Design review: a helical minibinder against phosphoenolpyruvate guanylyltransferase

The target is phosphoenolpyruvate guanylyltransferase from Micrococcaceae, and the binder is an 86-residue helical minibinder. The structures here are models, and every binding effect is a prediction scored from those modelled interfaces, not a measurement.

Target sequence: MISSGSGVAPAGGGLPIWASRDAKWTLVVPFKGGPNGKSRLQGNLGTDRLGPGLRREIALGFLRDTVTAAAAAANVAHIIVVSSDPATVMDAGKIQMLPDPGQGLNGAVKAGFAFARSLGVTPVAAITADLPCLEVRDLEYALEGAKHHSLGIVPDLDGTGSTMISALPGAPVNPCFGPHSRAGHQHAGHRLLPIPRSSTLRADVDTLEDLASAIERGVGAHTRAALLASGLFPARPVPLGGEHRQIRLLANPSVQRKSCPAF
Starting binder sequence: MKKEEEKIFLFFMKQVLKIILKLIERGKMTIEQMKEFLKYLEAYGDNEKARRLIKFVKEFLKNDGDFEKFKKDLKKFIKEMEKELK

A model of the two together, with the target as the first chain:
């Protein structure tokens, strides 16, 4: 017998958001391969020595570390990776792949949200695929806070972009990731979540300077492996005062360390 | 869409359709979820396979949804996609 399943939703009084109360989020992670993805990393490396293949491998490292952390989060039930790059297939039970619709980053997020909502009543969030430092507890904290707003946003470290948006069931959402996306998302009704600058969910990597900072902060294993394979690994370890042993410094301490912005 | 891109698309779309089929088989797919599935498919409206599915879902929705018939037609569509992937 096909269950109708509709008998538990009373018409009256502050309709409970059953899926958000159970704290199980569906995450959408868009990943753009090819010439339109991670263009600023490509440009800031400043050399054709880092061809599209090498930049792709580094970006895949970011994605894999981002998704690995997301899959470990206790309040995440499903992860939808939107990409047509077959190297993005990950062998984990929470992860579903969708093909990239070819309508840019925001088109990928829209498609992922629509698919997520076709699976059931679920709060949805999109996070960028460039969070190699992402720690599980920082994502869990942000998603827990996001339950309190129909539409939420987490800014990046410089405060002008976005690394996450969220939408509770039924909330209309129109993603506008890209330059100045914090303002765009706030204009679209997303409430700024109180996520501190120390959160790894804010630490996206767009430039070589961002990458150097991420290496010092501590990147995941997939990013470390990609840096090693790319030939960026011959970096000398930074001499330390004690607490850096969990950090593998795979790149040369840049001759441009003075230009690395504080986070 | 180039040949390699079409095969990648068919591979991922097949996986998506299998998930939708599983939801229908378990009685967990509602009319509202099917409307969201239509929005998802419309993101891929330039693809011939997606256009066929869009028509299929729109007819399902116009008729207040016979899930048993949709399930049968979806299984057939998945088998067609599997042949193209070989």
């Amino acid at each position: 017998m096909i269950s109708s399943g509709s008998g538990v939703a009373p018409a009256g009084g502050g309709l409970p958001i059953w899926a958000s109360r159970d704290a199980k989020w569906t995450l959408v992670v868009p990943f753009k391969g090819g010439p339109n993805g991670k263009s600023r990393l490509q440009g800031n490396l400043g050399t054709d020595r880092l061809g599209p293949g090498l930049r792709r491998e580094i970006a895949l490292g970011f994605l894999r570390d981002t998704v690995t952390a997301a899959a470990a989060a206790a309040n995440v039930a499903h992860i939808i990776v939107v990409s047509s790059d077959p190297a993005t297939v990950m062998d984990a039970g929470k992860i579903q792949m969708l093909p990239d619709p070819g309508q840019g980053l925001n088109g990928a997020v829209k498609a992922g949200f629509a698919f997520a909502r076709s699976l059931g009543v679920t709060p949805v969030a999109a996070i960028t695929a460039d969070l190699p430092c992402l720690e599980v507890r920082d994502l869990e904290y942000a998603l827990e806070g996001a339950k309190h707003h129909s539409l939420g946003i987490v800014p990046d470290l410089d405060g002008t972009g976005s690394t996450m948006i969220s939408a509770l069931p039924g909330a209309p959402v129109n993603p506008c990731f890209g330059p100045h996306s914090r303002a765009g998302h706030q204009h679209a009704g997303h409430r700024l979540l109180p996520i501190p600058r120390s959160s790894t969910l804010r630490a996206d990597v767009d430039t070589l300077e961002d990458l150097a900072s991420a290496i010092e902060r501590g990147v995941g294993a997939h990013t470390r492996a990609a840096l090693l394979a790319s030939g960026l690994f011959p970096a000398r370890p930074v001499p330390l005062g004690g607490e850096h042993r969990q950090i593998r410094l795979l790149a040369n301490p840049s001759v441009q360390r003075k230009s690395c912005p504080a986070f | 869409m180039k040949k390699e891109e079409e095969k990648i698309f068919l591979f991922f779309m097949k996986q998506v359709l299998k998930i939708i089929l599983k939801l229908i088989e378990r009685g967990k797919m509602t009319i509202e979820q099917m409307k969201e599935f239509l929005k998802y498919l419309e993101a891929y409206g330039d693809n011939e396979k997606a256009r066929r599915l869009i028509k299929f879902v729109k007819e399902f929705l116009k008729n207040d949804g016979d899930f048993e018939k949709f399930k049968k037609d979806l299984k057939k569509f998945i088998k067609e996609m599997e042949k193209e992937l070989k």

The site poses a mixed chemical problem. Target prolines P86, P99 and P101 sit near a greasy patch of L98, A111, A114 and F115, while S83, S84, S118 and the charged residues D100 and R117 add polarity. A binder has to cover the greasy part without stranding the polar groups. The starting design does this with two helices. On helix 1, I8 meets P86, F9 meets P99, F12 spans S84, V89, M97 and P99, V16 and I19 reach F115, and L23 meets L119. On helix 2, Q33 and Y44 hydrogen-bond to target backbone at S118/L119 and P99 respectively, E36 lies against R117 and S118, Y40 covers L98, A111, A114 and F115, and A43 touches P101.

With E36→D and Y44→T in place, predicted binding falls sharply, and the starting design remains the reference. On helix 2, D36 still contacts target R117 and S118. T44, however, loses the hydrogen bond to the P99 backbone and the contacts with P99 and A111, keeping only a faint touch on P101. A likely reason is that threonine is too small to replace the tyrosine ring, though the pair was tested together.

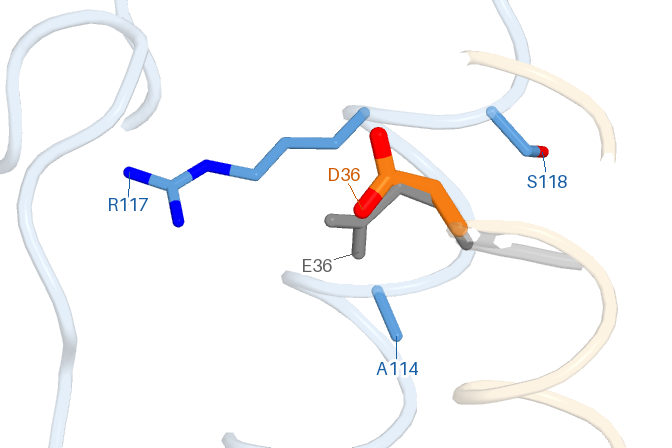
Close-up of E36→D, with the old side chain gray, the new one orange, and target residues A114, R117 and S118 blue. The close-ups each come from a single predicted structure, whose polar contacts are dashed; the text counts only contacts that most of the models share.

Let's talk about I8→E and F37→L. Together they are predicted to hurt binding to the target, so neither is kept. I8 sits on helix 1 against target P86, and E8 makes only slight contact there. Residue 37 on helix 2 grazes S118 before and after. The loss probably reflects a charged side chain replacing a greasy one beside a proline, but F37→L may contribute.

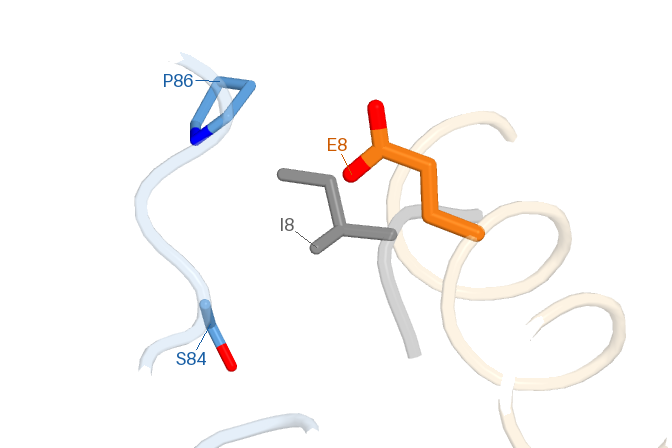
Close-up of I8→E beside target residues S84 and P86.

The binder is altered by M13→K and E36→D. Its predicted grip on the target is much loosened, and the starting design is retained. M13, on helix 1, has a marginal contact with target P99 that K13 gives up. D36 again keeps R117 and S118, while the unchanged Y40 loses A111. Aspartate's shorter side chain may serve this spot less well than glutamate's, but the contacts do not prove it, and both variants carrying it have a second change.

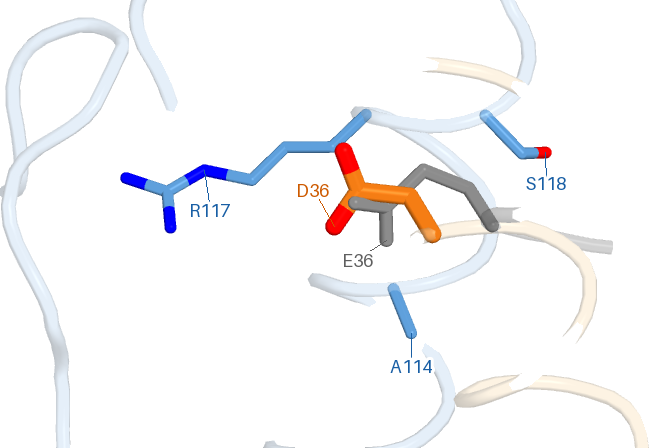
Close-up of E36→D, here from the variant that also carries M13→K, with target residues A114, R117 and S118.

The predicted binding outcome for F12→M with Y40→R, with the best design so far as the point of comparison, is a loss. The starting design goes forward. The model places the binder differently: M12 now lies against target L50, L211 and G231, and R40 contacts A229 and hydrogen-bonds to its backbone. The original partners of both residues are gone. Placing a charged arginine where Y40 met a greasy patch may disfavor the original pose, though the two changes cannot be separated.

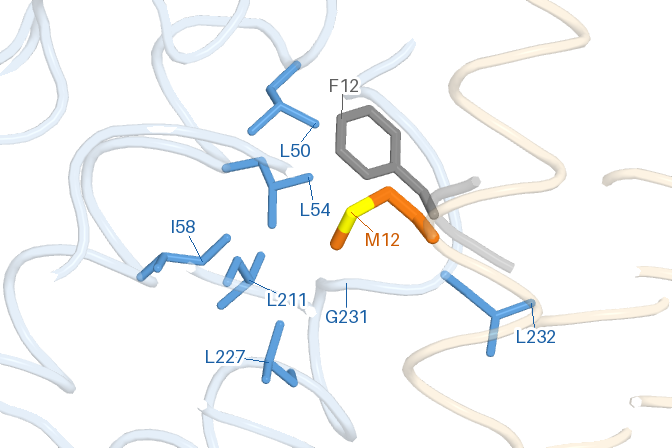
Close-up of F12→M, with the old binder laid onto the new pose and target residues L50, L54, I58, L211, L227, G231 and L232 drawn.

Engineered into the best design so far, the F12→N and E36→G pair is predicted to loosen binding to the target severely, and it is not adopted. N12 keeps target M97 and P99 but loses S84 and V89. G36 loses R117 and is left with traces of contact at A114 and S118. Both new side chains are smaller than the old ones, which probably leaves the surface less covered; the split between them is unknown.

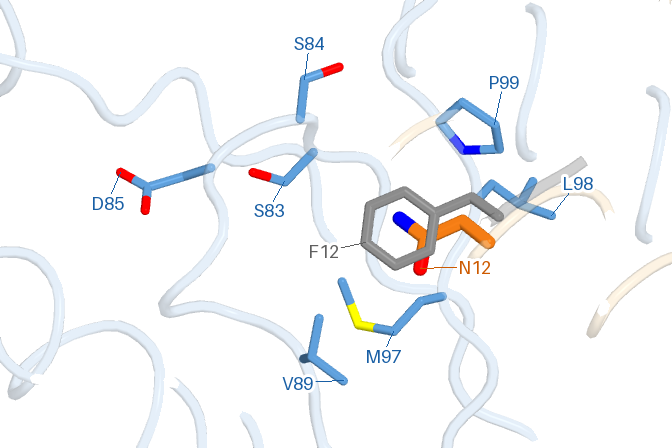
Close-up of F12→N among target residues S83, S84, D85, V89, M97, L98 and P99.

The short version for Q33→N and Y44→R: likely much worse binding, with the starting design kept. Both helix 2 residues had hydrogen-bonded to target backbone, Q33 at S118 and L119, Y44 at P99. The model gives no reliable placement for the altered binder, so the new contacts cannot be read. Replacing an aromatic ring with a charged chain near prolines is a plausible cause, but Q33→N could matter as well.

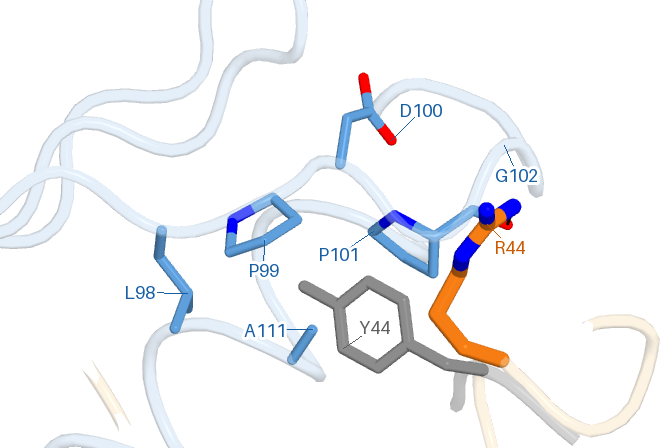
Close-up of Y44→R with target residues L98, P99, D100, P101, G102 and A111.

With F9→Y and V16→E in place, predicted binding falls a long way, and the best design so far is unchanged. Both sites are on helix 1. Y9 still meets target P99, and E16 still meets L98 and F115, so the contact lists alone do not explain the drop. One reasonable inference is that a charge sits poorly against L98 and F115.

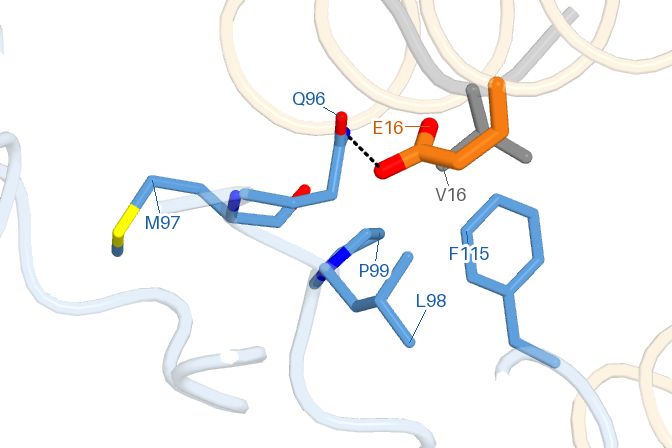
Close-up of V16→E with target residues Q96, M97, L98, P99 and F115.

Let's talk about L23→G and E68→D. This pair is predicted to hurt binding to the target, and the starting design stays in place. L23, on helix 1, had rested against target L119; G23 has no steady contact. Residue 68, on helix 4, has none in either version. Losing the greasy side chain at 23 is the likelier cause, since glycine offers nothing to cover L119.

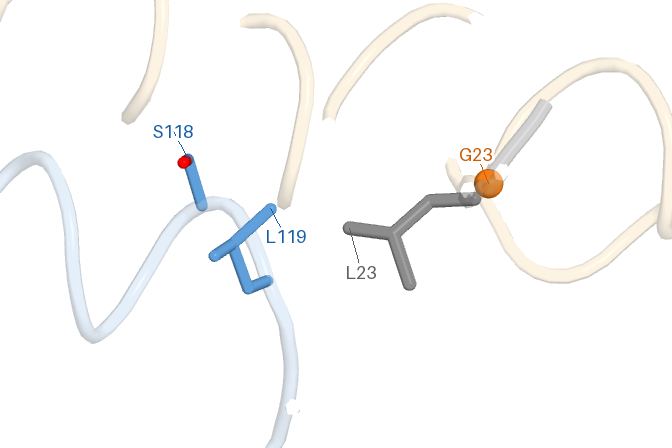
Close-up of L23→G with target residues S118 and L119.

The binder is altered by F12→Q and N47→K. Its predicted grip on the target is tightened, and this variant becomes the new reference. Q12 gives up target S84, V89 and M97, keeps P99, and gains a hydrogen bond to the backbone of S83. Residue 47, in a loop, has no steady target contact before or after. A polar side chain may suit the polar edge of this site, although N47→K cannot be ruled out as a contributor.

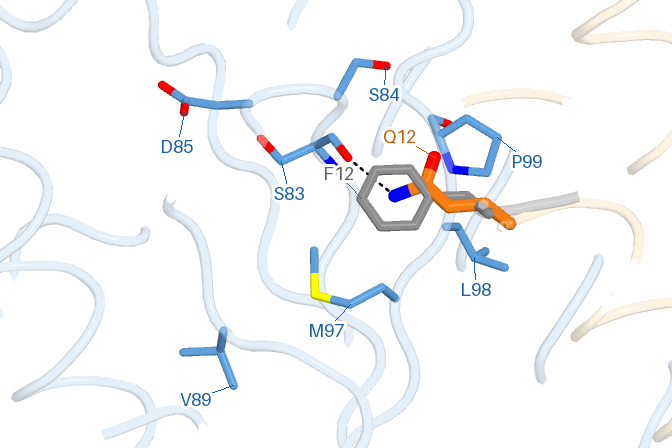
Close-up of F12→Q with target residues S83, S84, D85, V89, M97, L98 and P99.

The predicted binding outcome for L23→V with Y44→K, measured against the design carrying Q12 and K47, is a heavy loss. That design remains the best so far. L23 had met target L119, and Y44 had covered P99, P101 and A111 while hydrogen-bonding to the P99 backbone. The model offers no dependable pose for the pair. Lysine lacks tyrosine's aromatic ring, a likely part of the problem, but L23→V is not isolated.

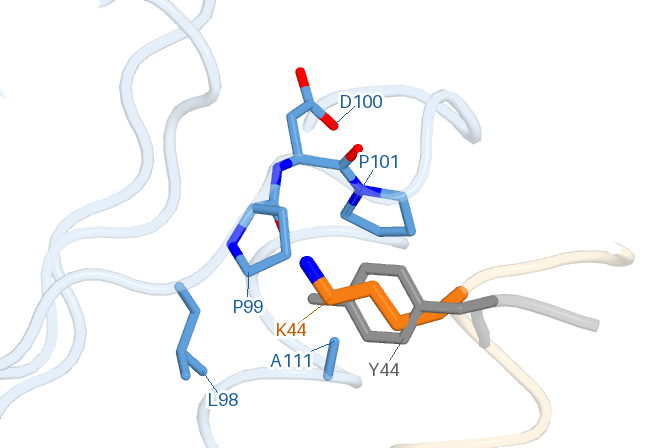
Close-up of Y44→K, laid onto the earlier design's pose, with target residues L98, P99, D100, P101 and A111.

Engineered into the best design so far, F9→Y plus F37→L is predicted to loosen binding to the target, and the pair is set aside. Y9 keeps its contact with target P99. L37 retains a faint touch on S118 but loses the one F37 had on A114. The added hydroxyl at 9 may be unwelcome beside a proline, yet these small contact changes do not settle which substitution matters.

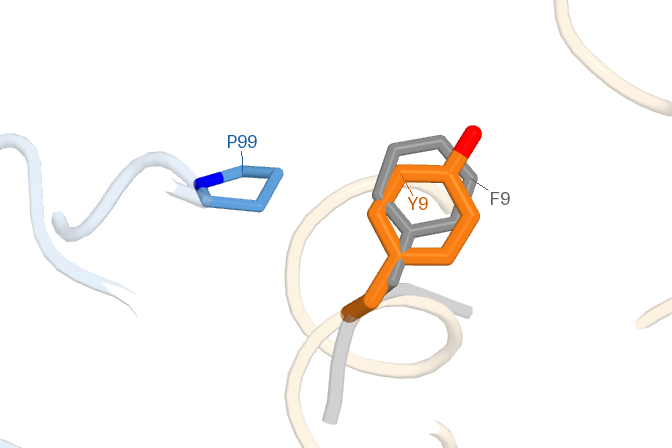
Close-up of F9→Y beside target residue P99, with the old binder laid onto the new pose.

The short version for K22→E and M29→L: likely much worse binding, so the Q12 and K47 design stays the reference. K22, on helix 1, has no steady target contact in either form, and residue 29, in a loop, only brushes S118 both times. The contacts do not explain the size of this drop. K22→E reverses a charge, but its role remains unknown.

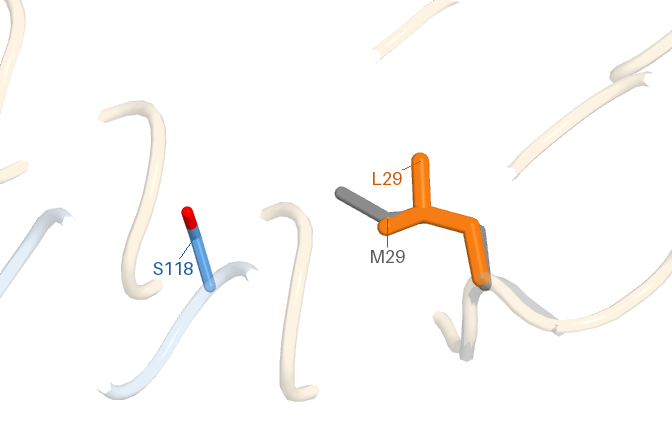
Close-up of M29→L beside target residue S118.

With V16→A and Y40→F in place, predicted binding rises, and the variant becomes the new best. A16 still meets target F115, and F40 keeps all of Y40's partners: L98, A111, A114 and F115. Elsewhere, I8 gains S84, Q12 gains L98 and I20 gains F115. Removing a hydroxyl while keeping the aromatic ring plausibly suits the greasy patch under residue 40, though the smaller A16 may deserve some or all of the credit.

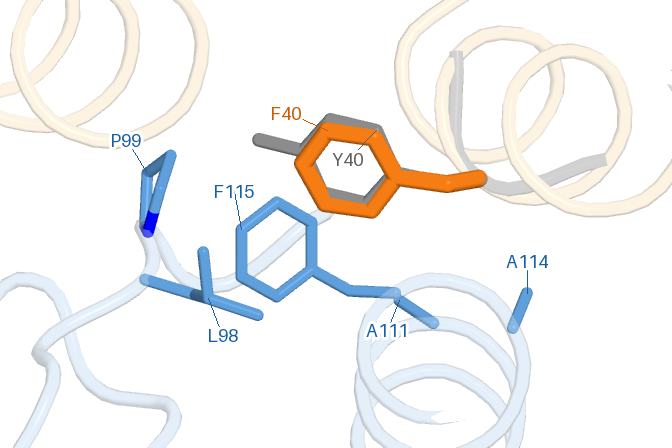
Close-up of Y40→F with target residues L98, P99, A111, A114 and F115.

Let's talk about Q12→L and Q15→V. Together they are not predicted to change binding to the target appreciably, and the best design so far is left as it is. L12 loses the hydrogen bond to the S83 backbone but keeps L98 and P99. V15 grazes Q96 just as Q15 did, and the unchanged A43 gains A111. Greasy contact may compensate for the lost polar one, so that hydrogen bond does not look indispensable.

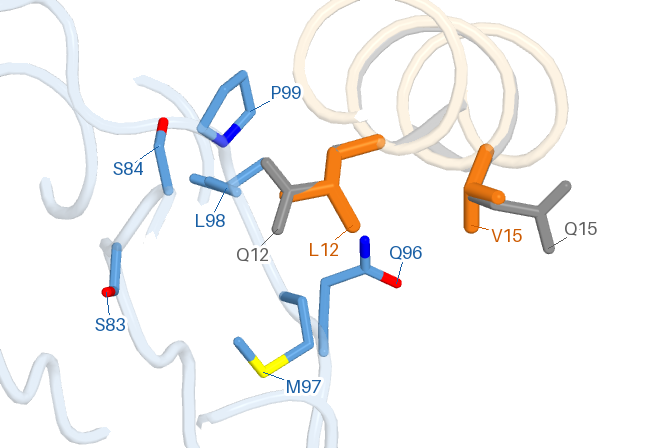
Close-up of Q12→L and Q15→V with target residues S83, S84, Q96, M97, L98 and P99.

The overall best design carries F12→Q, V16→A, Y40→F and N47→K, and is predicted to bind far better than the start.

Final binder sequence: MKKEEEKIFLFQMKQALKIILKLIERGKMTIEQMKEFLKFLEAYGDKEKARRLIKFVKEFLKNDGDFEKFKKDLKKFIKEMEKELK

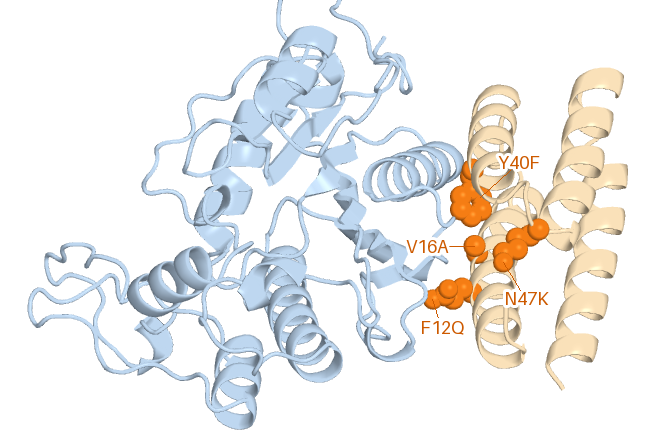
The whole final complex, with the target pale blue, the binder pale orange, and the side chains that differ from the start shown as orange spheres.

What this target wants, as far as the predictions favor anything, is a greasy, partly aromatic face with polar groups at its edges. Keep tyrosine at 44: threonine, arginine and lysine all came with large predicted losses, each alongside another change. An aromatic at 40 fits the L98, A111, A114 and F115 patch, and phenylalanine is the favored choice. At 16, keep the side chain small and uncharged against F115. Keep isoleucine at 8 and leucine at 23, where they meet P86 and L119, and phenylalanine at 9 against P99. Position 12 is more forgiving: glutamine and leucine look similar in the best background, while asparagine and methionine appeared only in losing pairs. Glutamate at 36 and glutamine at 33 are the safer choices near R117 and S118. Avoid placing charge on the greasy face, and treat K22 with care even though it makes no steady contact. Because every variant paired two substitutions, these are preferences to test singly, not settled rules.